Researcher: The site on UPF0058 protein MJ1205, from Methanococcales, is a short loop and the helices around it, where charged side chains, nonpolar ones and exposed backbone lie close together. How does a nanobody cover the greasy parts without leaving polar groups short of partners?

The target is: MHKDELIQLHQLLIYLRKYIEKKYNCDNNEFKEYDELNIYPHHIHRTKAEHIYTIFLLSSIIAKILSDNGKIPRSVSNLLRVSGEKIKKEIQRKRCKIKNTNT

The starting nanobody is: QVQLVESGGGLVQSGDSLRLSCTASGRTSSLSDMGWYRQAPGKRRELVADISRGGIPNYADSVKGRFTISRDNTKDTVYLQMNSLKPEDTAVYYCNANGLKLFEMYWGKGTQVTVSS

Modeller: Every structure and outcome here is computed, with nothing measured. In the starting model, the binder's framework residues Y37, R44, L47 and W107 meet target Y24 and the stretch from S67 to G70. CDR2 faces target R74, while CDR3 lies over target I72, P73 and V76.

Researcher: Binder D50, in CDR2, rests against target R74 and forms a salt bridge with it. What does D50G do?

Modeller: It is expected to reduce affinity, so the starting design stays. The variant cannot be placed reliably on the target. Glycine removes the side chain and loosens the backbone, and either could be responsible.

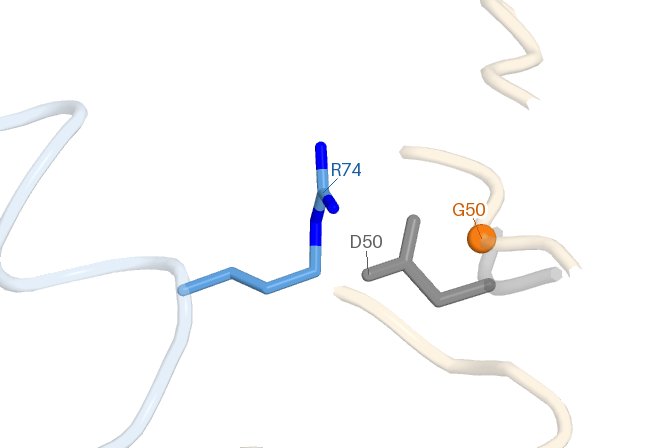
D50G is shown beside target R74, with the old side chain in gray, the new one in orange and the target's residues in blue. Each close-up shows one of several predicted models, with close polar atoms joined by dashes; the text follows the consensus of the predictions, so the two can differ.

Researcher: In CDR3, binder N98 touches target P73. What about N98E?

Modeller: This variant ranks better and becomes the best design so far. E98 lies against target P73 and R74, and hydrogen bonds to the backbone of R74 and S75 and to the S75 side chain. Those two residues begin a helix, where backbone NH groups lack their usual partners, so the carboxylate probably caps it. The gain comes although binder N58 loses contact with target R74, and binder F103 with target I72.

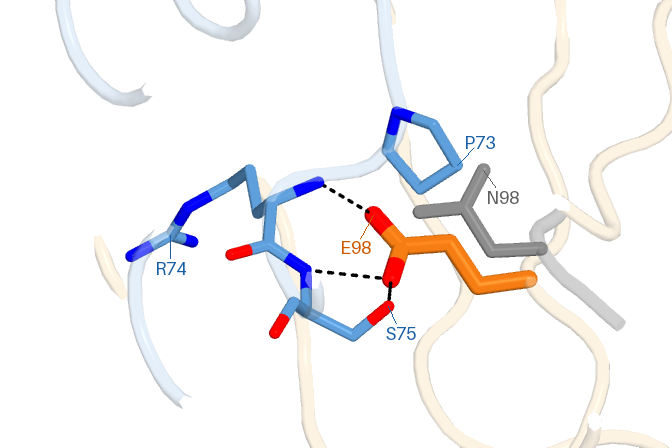
N98E is shown with target P73, R74 and S75.

Researcher: Suppose E98D shortens that side chain at the helix, while M105V replaces the CDR3 methionine lying on target I72 and P73.

Modeller: Together they are predicted to be very harmful, and no dependable binding geometry emerges. Both side chains lose reach, but this pair cannot tell us how to divide the blame.

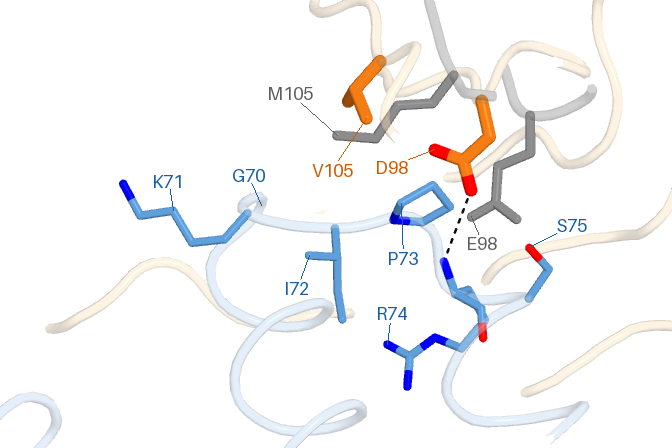
E98D and M105V are shown with the target stretch from G70 to S75.

Researcher: Binder D50 pairs with target R74, and F103, in CDR3, touches target V76. How does D50E with F103W fare?

Modeller: It ranks about the same and is not carried forward. E50 keeps the contact and salt bridge, W103 reaches target I72 as well as V76, and binder L102 gains target S75. The added contacts bring no evident benefit.

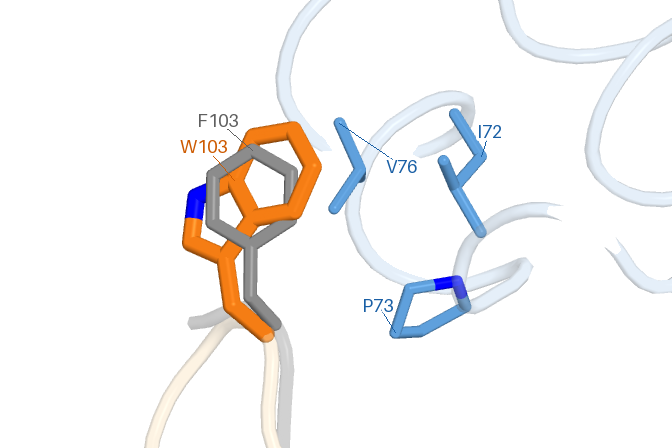
F103W is shown with target I72, P73 and V76.

Researcher: What about E98D alone, at the glutamate that hydrogen bonds to target R74 and S75?

Modeller: That ranks worse. D98 still touches target P73 and bonds to the R74 backbone, but it no longer nestles against R74 or bonds to S75. One methylene shorter, it probably cannot cap the helix as fully.

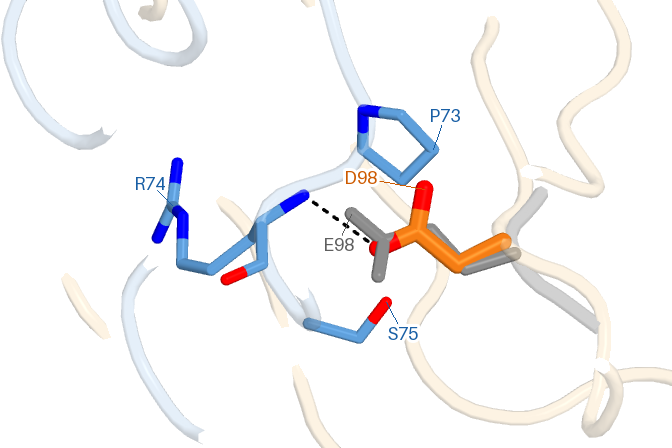
E98D is shown with target P73, R74 and S75.

Researcher: Binder M105 covers target I72 and P73. What happens with M105N?

Modeller: A large loss of affinity is predicted, with no trustworthy placement from which to read contacts. A short, polar amide is plausibly a poor substitute for methionine against isoleucine and proline.

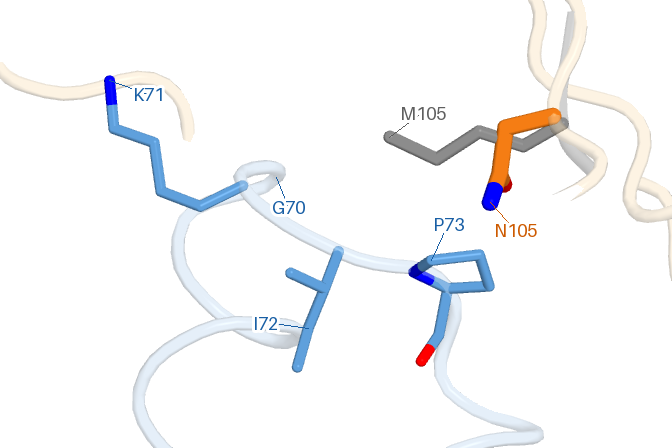
M105N is laid onto the earlier design's pose, with target G70, K71, I72 and P73.

Researcher: Its neighbour in the binder, E104, only grazes target P73. And E104P?

Modeller: The variant ranks far worse, and its position on the target is uncertain. So slight a contact hardly explains that. Proline restricts the backbone and removes an NH, so it may distort CDR3 between F103 and M105, which both touch the target.

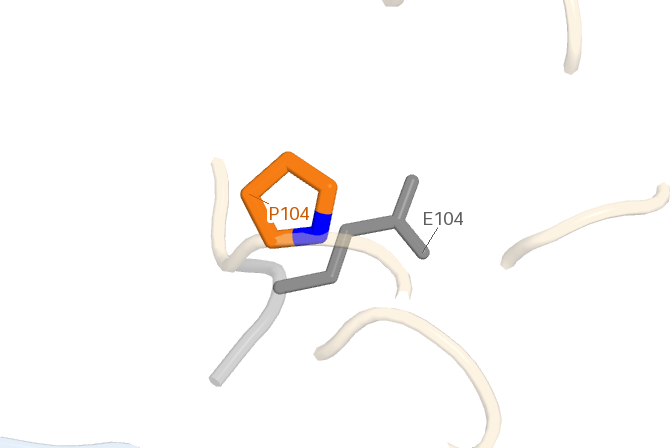
E104P is laid onto the earlier design's pose, with no target residue close enough to be drawn.

Researcher: Back at the methionine over target I72 and P73, what does M105A do?

Modeller: It is expected to reduce affinity sharply, again without a reliable model of the complex. Alanine is nonpolar, so polarity cannot be the whole story here. Methionine's length probably matters, since alanine, asparagine and valine are all shorter.

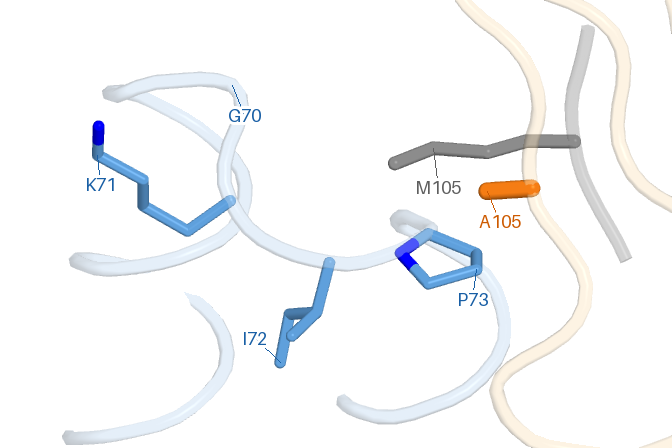
M105A is shown with target G70, K71, I72 and P73.

Researcher: D50N neutralizes the binder's salt bridge partner for target R74. How does that come out?

Modeller: It is predicted to be harmless, though no gain, so D50 stays. N50 still lies against R74 without the salt bridge, which suggests that the charge is dispensable. An ion pair may earn little more than it costs to strip water from its partners.

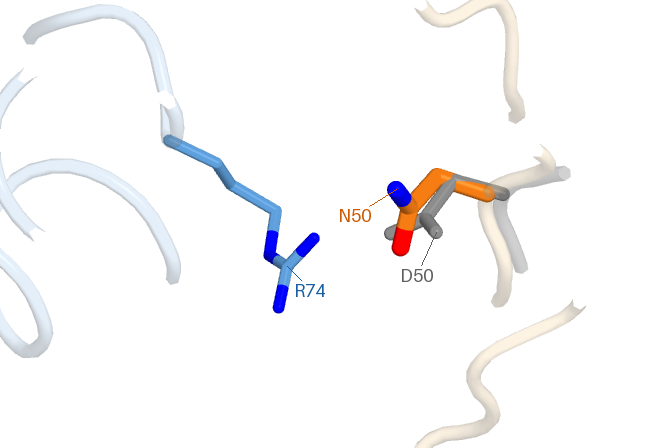
D50N is shown with target R74.

Researcher: Binder E98 touches target P73 and bonds to R74 and S75. What about E98F?

Modeller: It ranks far worse, and the prediction settles on no clear arrangement. A phenyl ring cannot accept those hydrogen bonds, and its bulk may crowd the start of the helix.

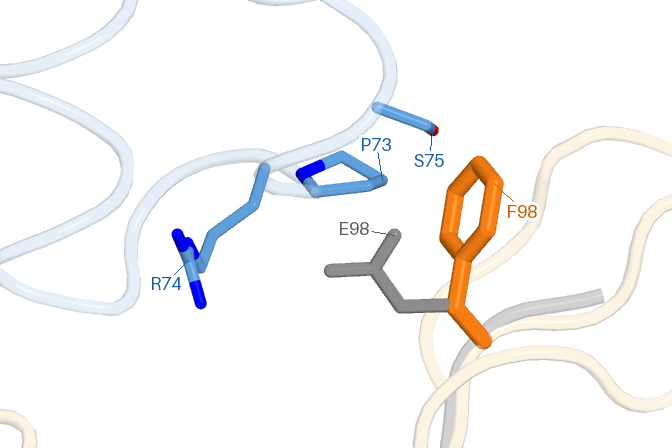
E98F is laid onto the earlier design's pose, with target P73, R74 and S75.

Researcher: Take D50Y with E98K, changing both the acid paired with target R74 and the acid bonded to the helix backbone.

Modeller: The combination is predicted to be very harmful, and its contacts cannot be assigned. Lysine would put positive charge near both an arginine and the positive end of a helix, a likely penalty, although the tyrosine may contribute too.

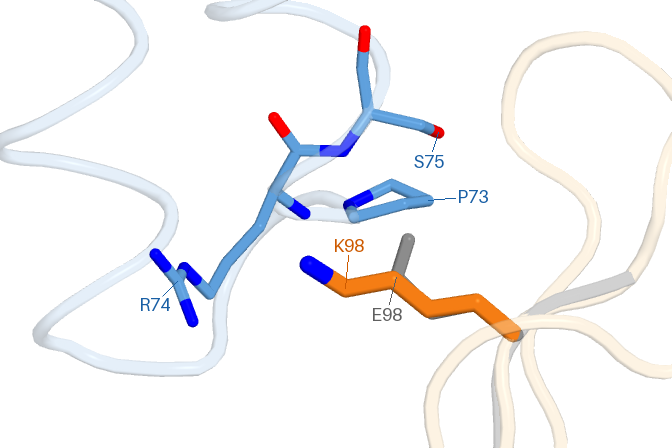
E98K is laid onto the earlier design's pose, with target P73, R74 and S75.

Researcher: E98D with E104D shortens two binder glutamates, one bonded to target R74 and S75, the other just brushing P73. What follows?

Modeller: Predicted affinity falls steeply, and no binding mode is well supported. E98D alone is less damaging, so E104D appears to add harm in this setting, perhaps by altering the shape of CDR3.

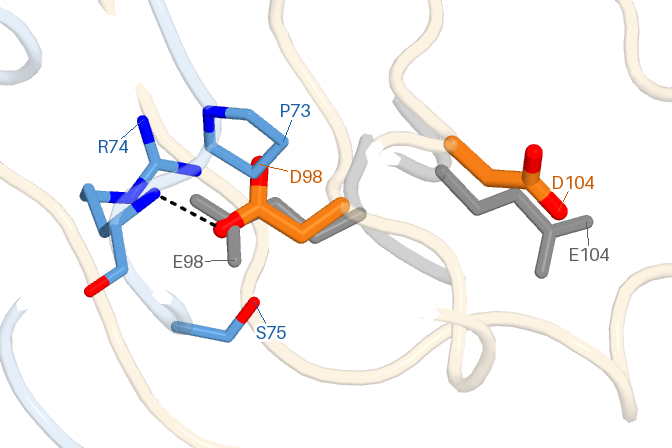
E98D and E104D are shown with target P73, R74 and S75.

Researcher: And D50E by itself, lengthening the acid that pairs with target R74?

Modeller: It ranks far worse, with no reliable placement. The same mutation is tolerated alongside F103W, so the tryptophan seems to compensate, though the contacts do not establish how. Even a conservative mutation can depend on the rest of the sequence.

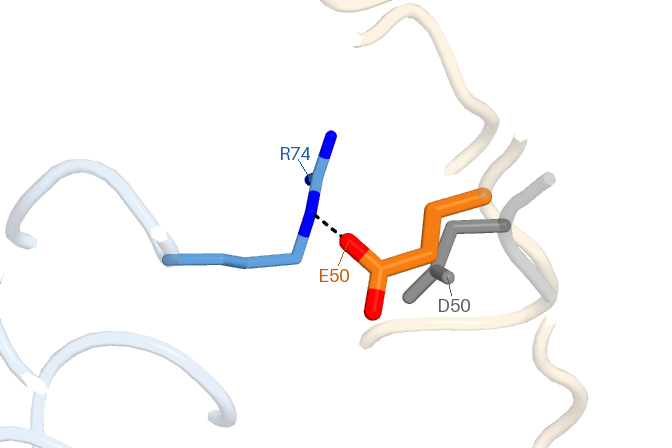
D50E is shown with target R74.

Researcher: Binder D33, in CDR1, has no consistent contact with the target. What does D33N do?

Modeller: It is expected to enhance affinity, and it joins N98E in the best design so far. N33 makes only glancing contact with target R74. Binder F103 regains target I72, while binder D50 and E98 sit less snugly against R74 but keep their polar bonds. Removing a negative charge near other binder acids might ease repulsion, but the contacts give no clear explanation.

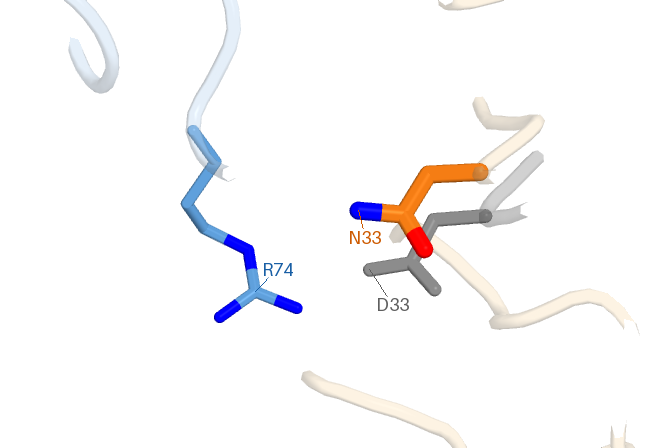
D33N is shown with target R74.

Researcher: In CDR2, D50 now has just its salt bridge to target R74, and N58 scarcely reaches that residue. What about D50L with N58L?

Modeller: The pair is predicted to be helpful, and both are carried forward. Each leucine lies against R74, and binder E98 regains its close contact there. Arginine has a hydrocarbon stem and a flat face, and covering these may be worth more than the salt bridge. Neither leucine appears alone, so the credit belongs to the pair.

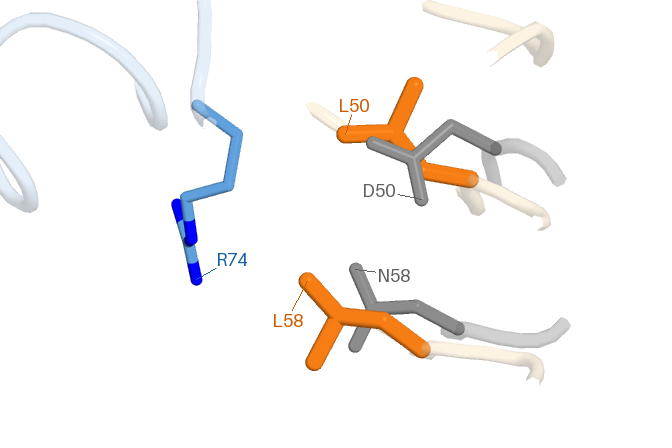
D50L and N58L are shown with target R74.

Researcher: Binder L102, in CDR3, sits against target V76 and L79. How does L102V compare?

Modeller: The ranking is essentially unchanged, and L102 stays. The shorter valine only skims both residues, so close packing here seems to contribute little.

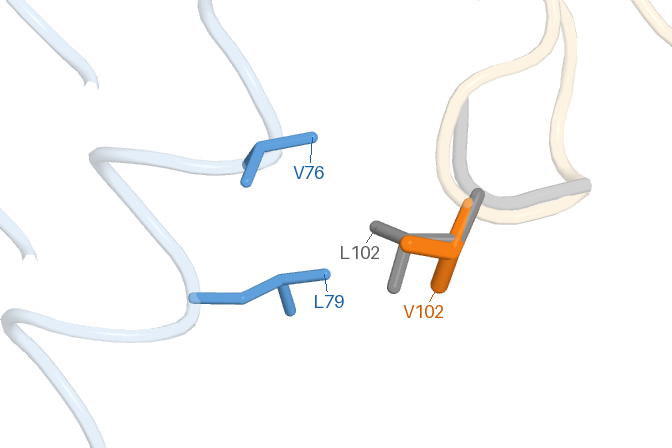
L102V is shown with target V76 and L79.

Researcher: Binder E98 still touches target P73 and bonds to R74 and S75. What does E98D do with the leucines present?

Modeller: It ranks worse than the best design so far. D98 keeps target P73 and a hydrogen bond to the S75 backbone, but loses R74 and the bond to the S75 side chain. Binder L58 also slips off R74. In both backgrounds, aspartate seems too short to bond to both backbone groups.

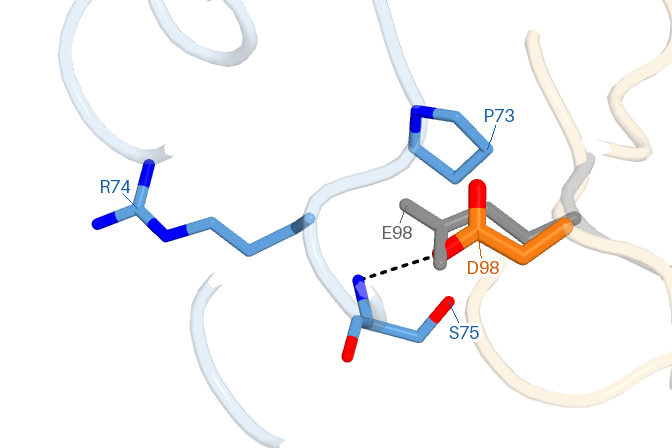
E98D is shown with target P73, R74 and S75.

Researcher: Which design comes out best overall?

Modeller: The one carrying D33N, D50L, N58L and N98E. It ranks far better than the start, and its predicted interface is moderately confident.

Its sequence is: QVQLVESGGGLVQSGDSLRLSCTASGRTSSLSNMGWYRQAPGKRRELVALISRGGIPLYADSVKGRFTISRDNTKDTVYLQMNSLKPEDTAVYYCNAEGLKLFEMYWGKGTQVTVSS

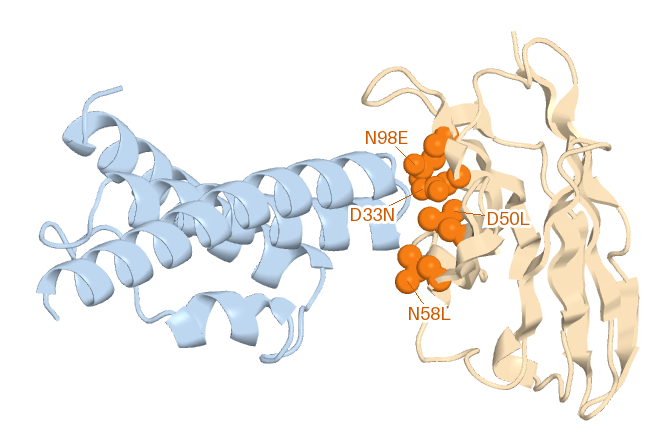
The whole final complex is shown with the target in pale blue, the binder in pale orange and the side chains that differ from the start as orange spheres.

Researcher: What does this target want from a binder?

Modeller: The predictions favor glutamate at binder position 98, long enough to cap the helix at target R74 and S75, and methionine at 105, stretched along target K71, I72 and P73. They favor leucines together at binder 50 and 58 against target R74, with neutral asparagine at 33. Binder F103 covers target I72 and V76, while 102 accepts leucine or valine. Framework Y37, R44, L47 and W107 meet target K23, Y24, S67, D68 and G70, though no variant tests their importance.

The predictions disfavor a shorter, aromatic or probably positive side chain at binder 98, a short one at 105, and proline or possibly aspartate at 104. At binder 50, they disfavor glycine or glutamate as a single mutation, and a negative charge there appears unnecessary despite the target arginine beside it.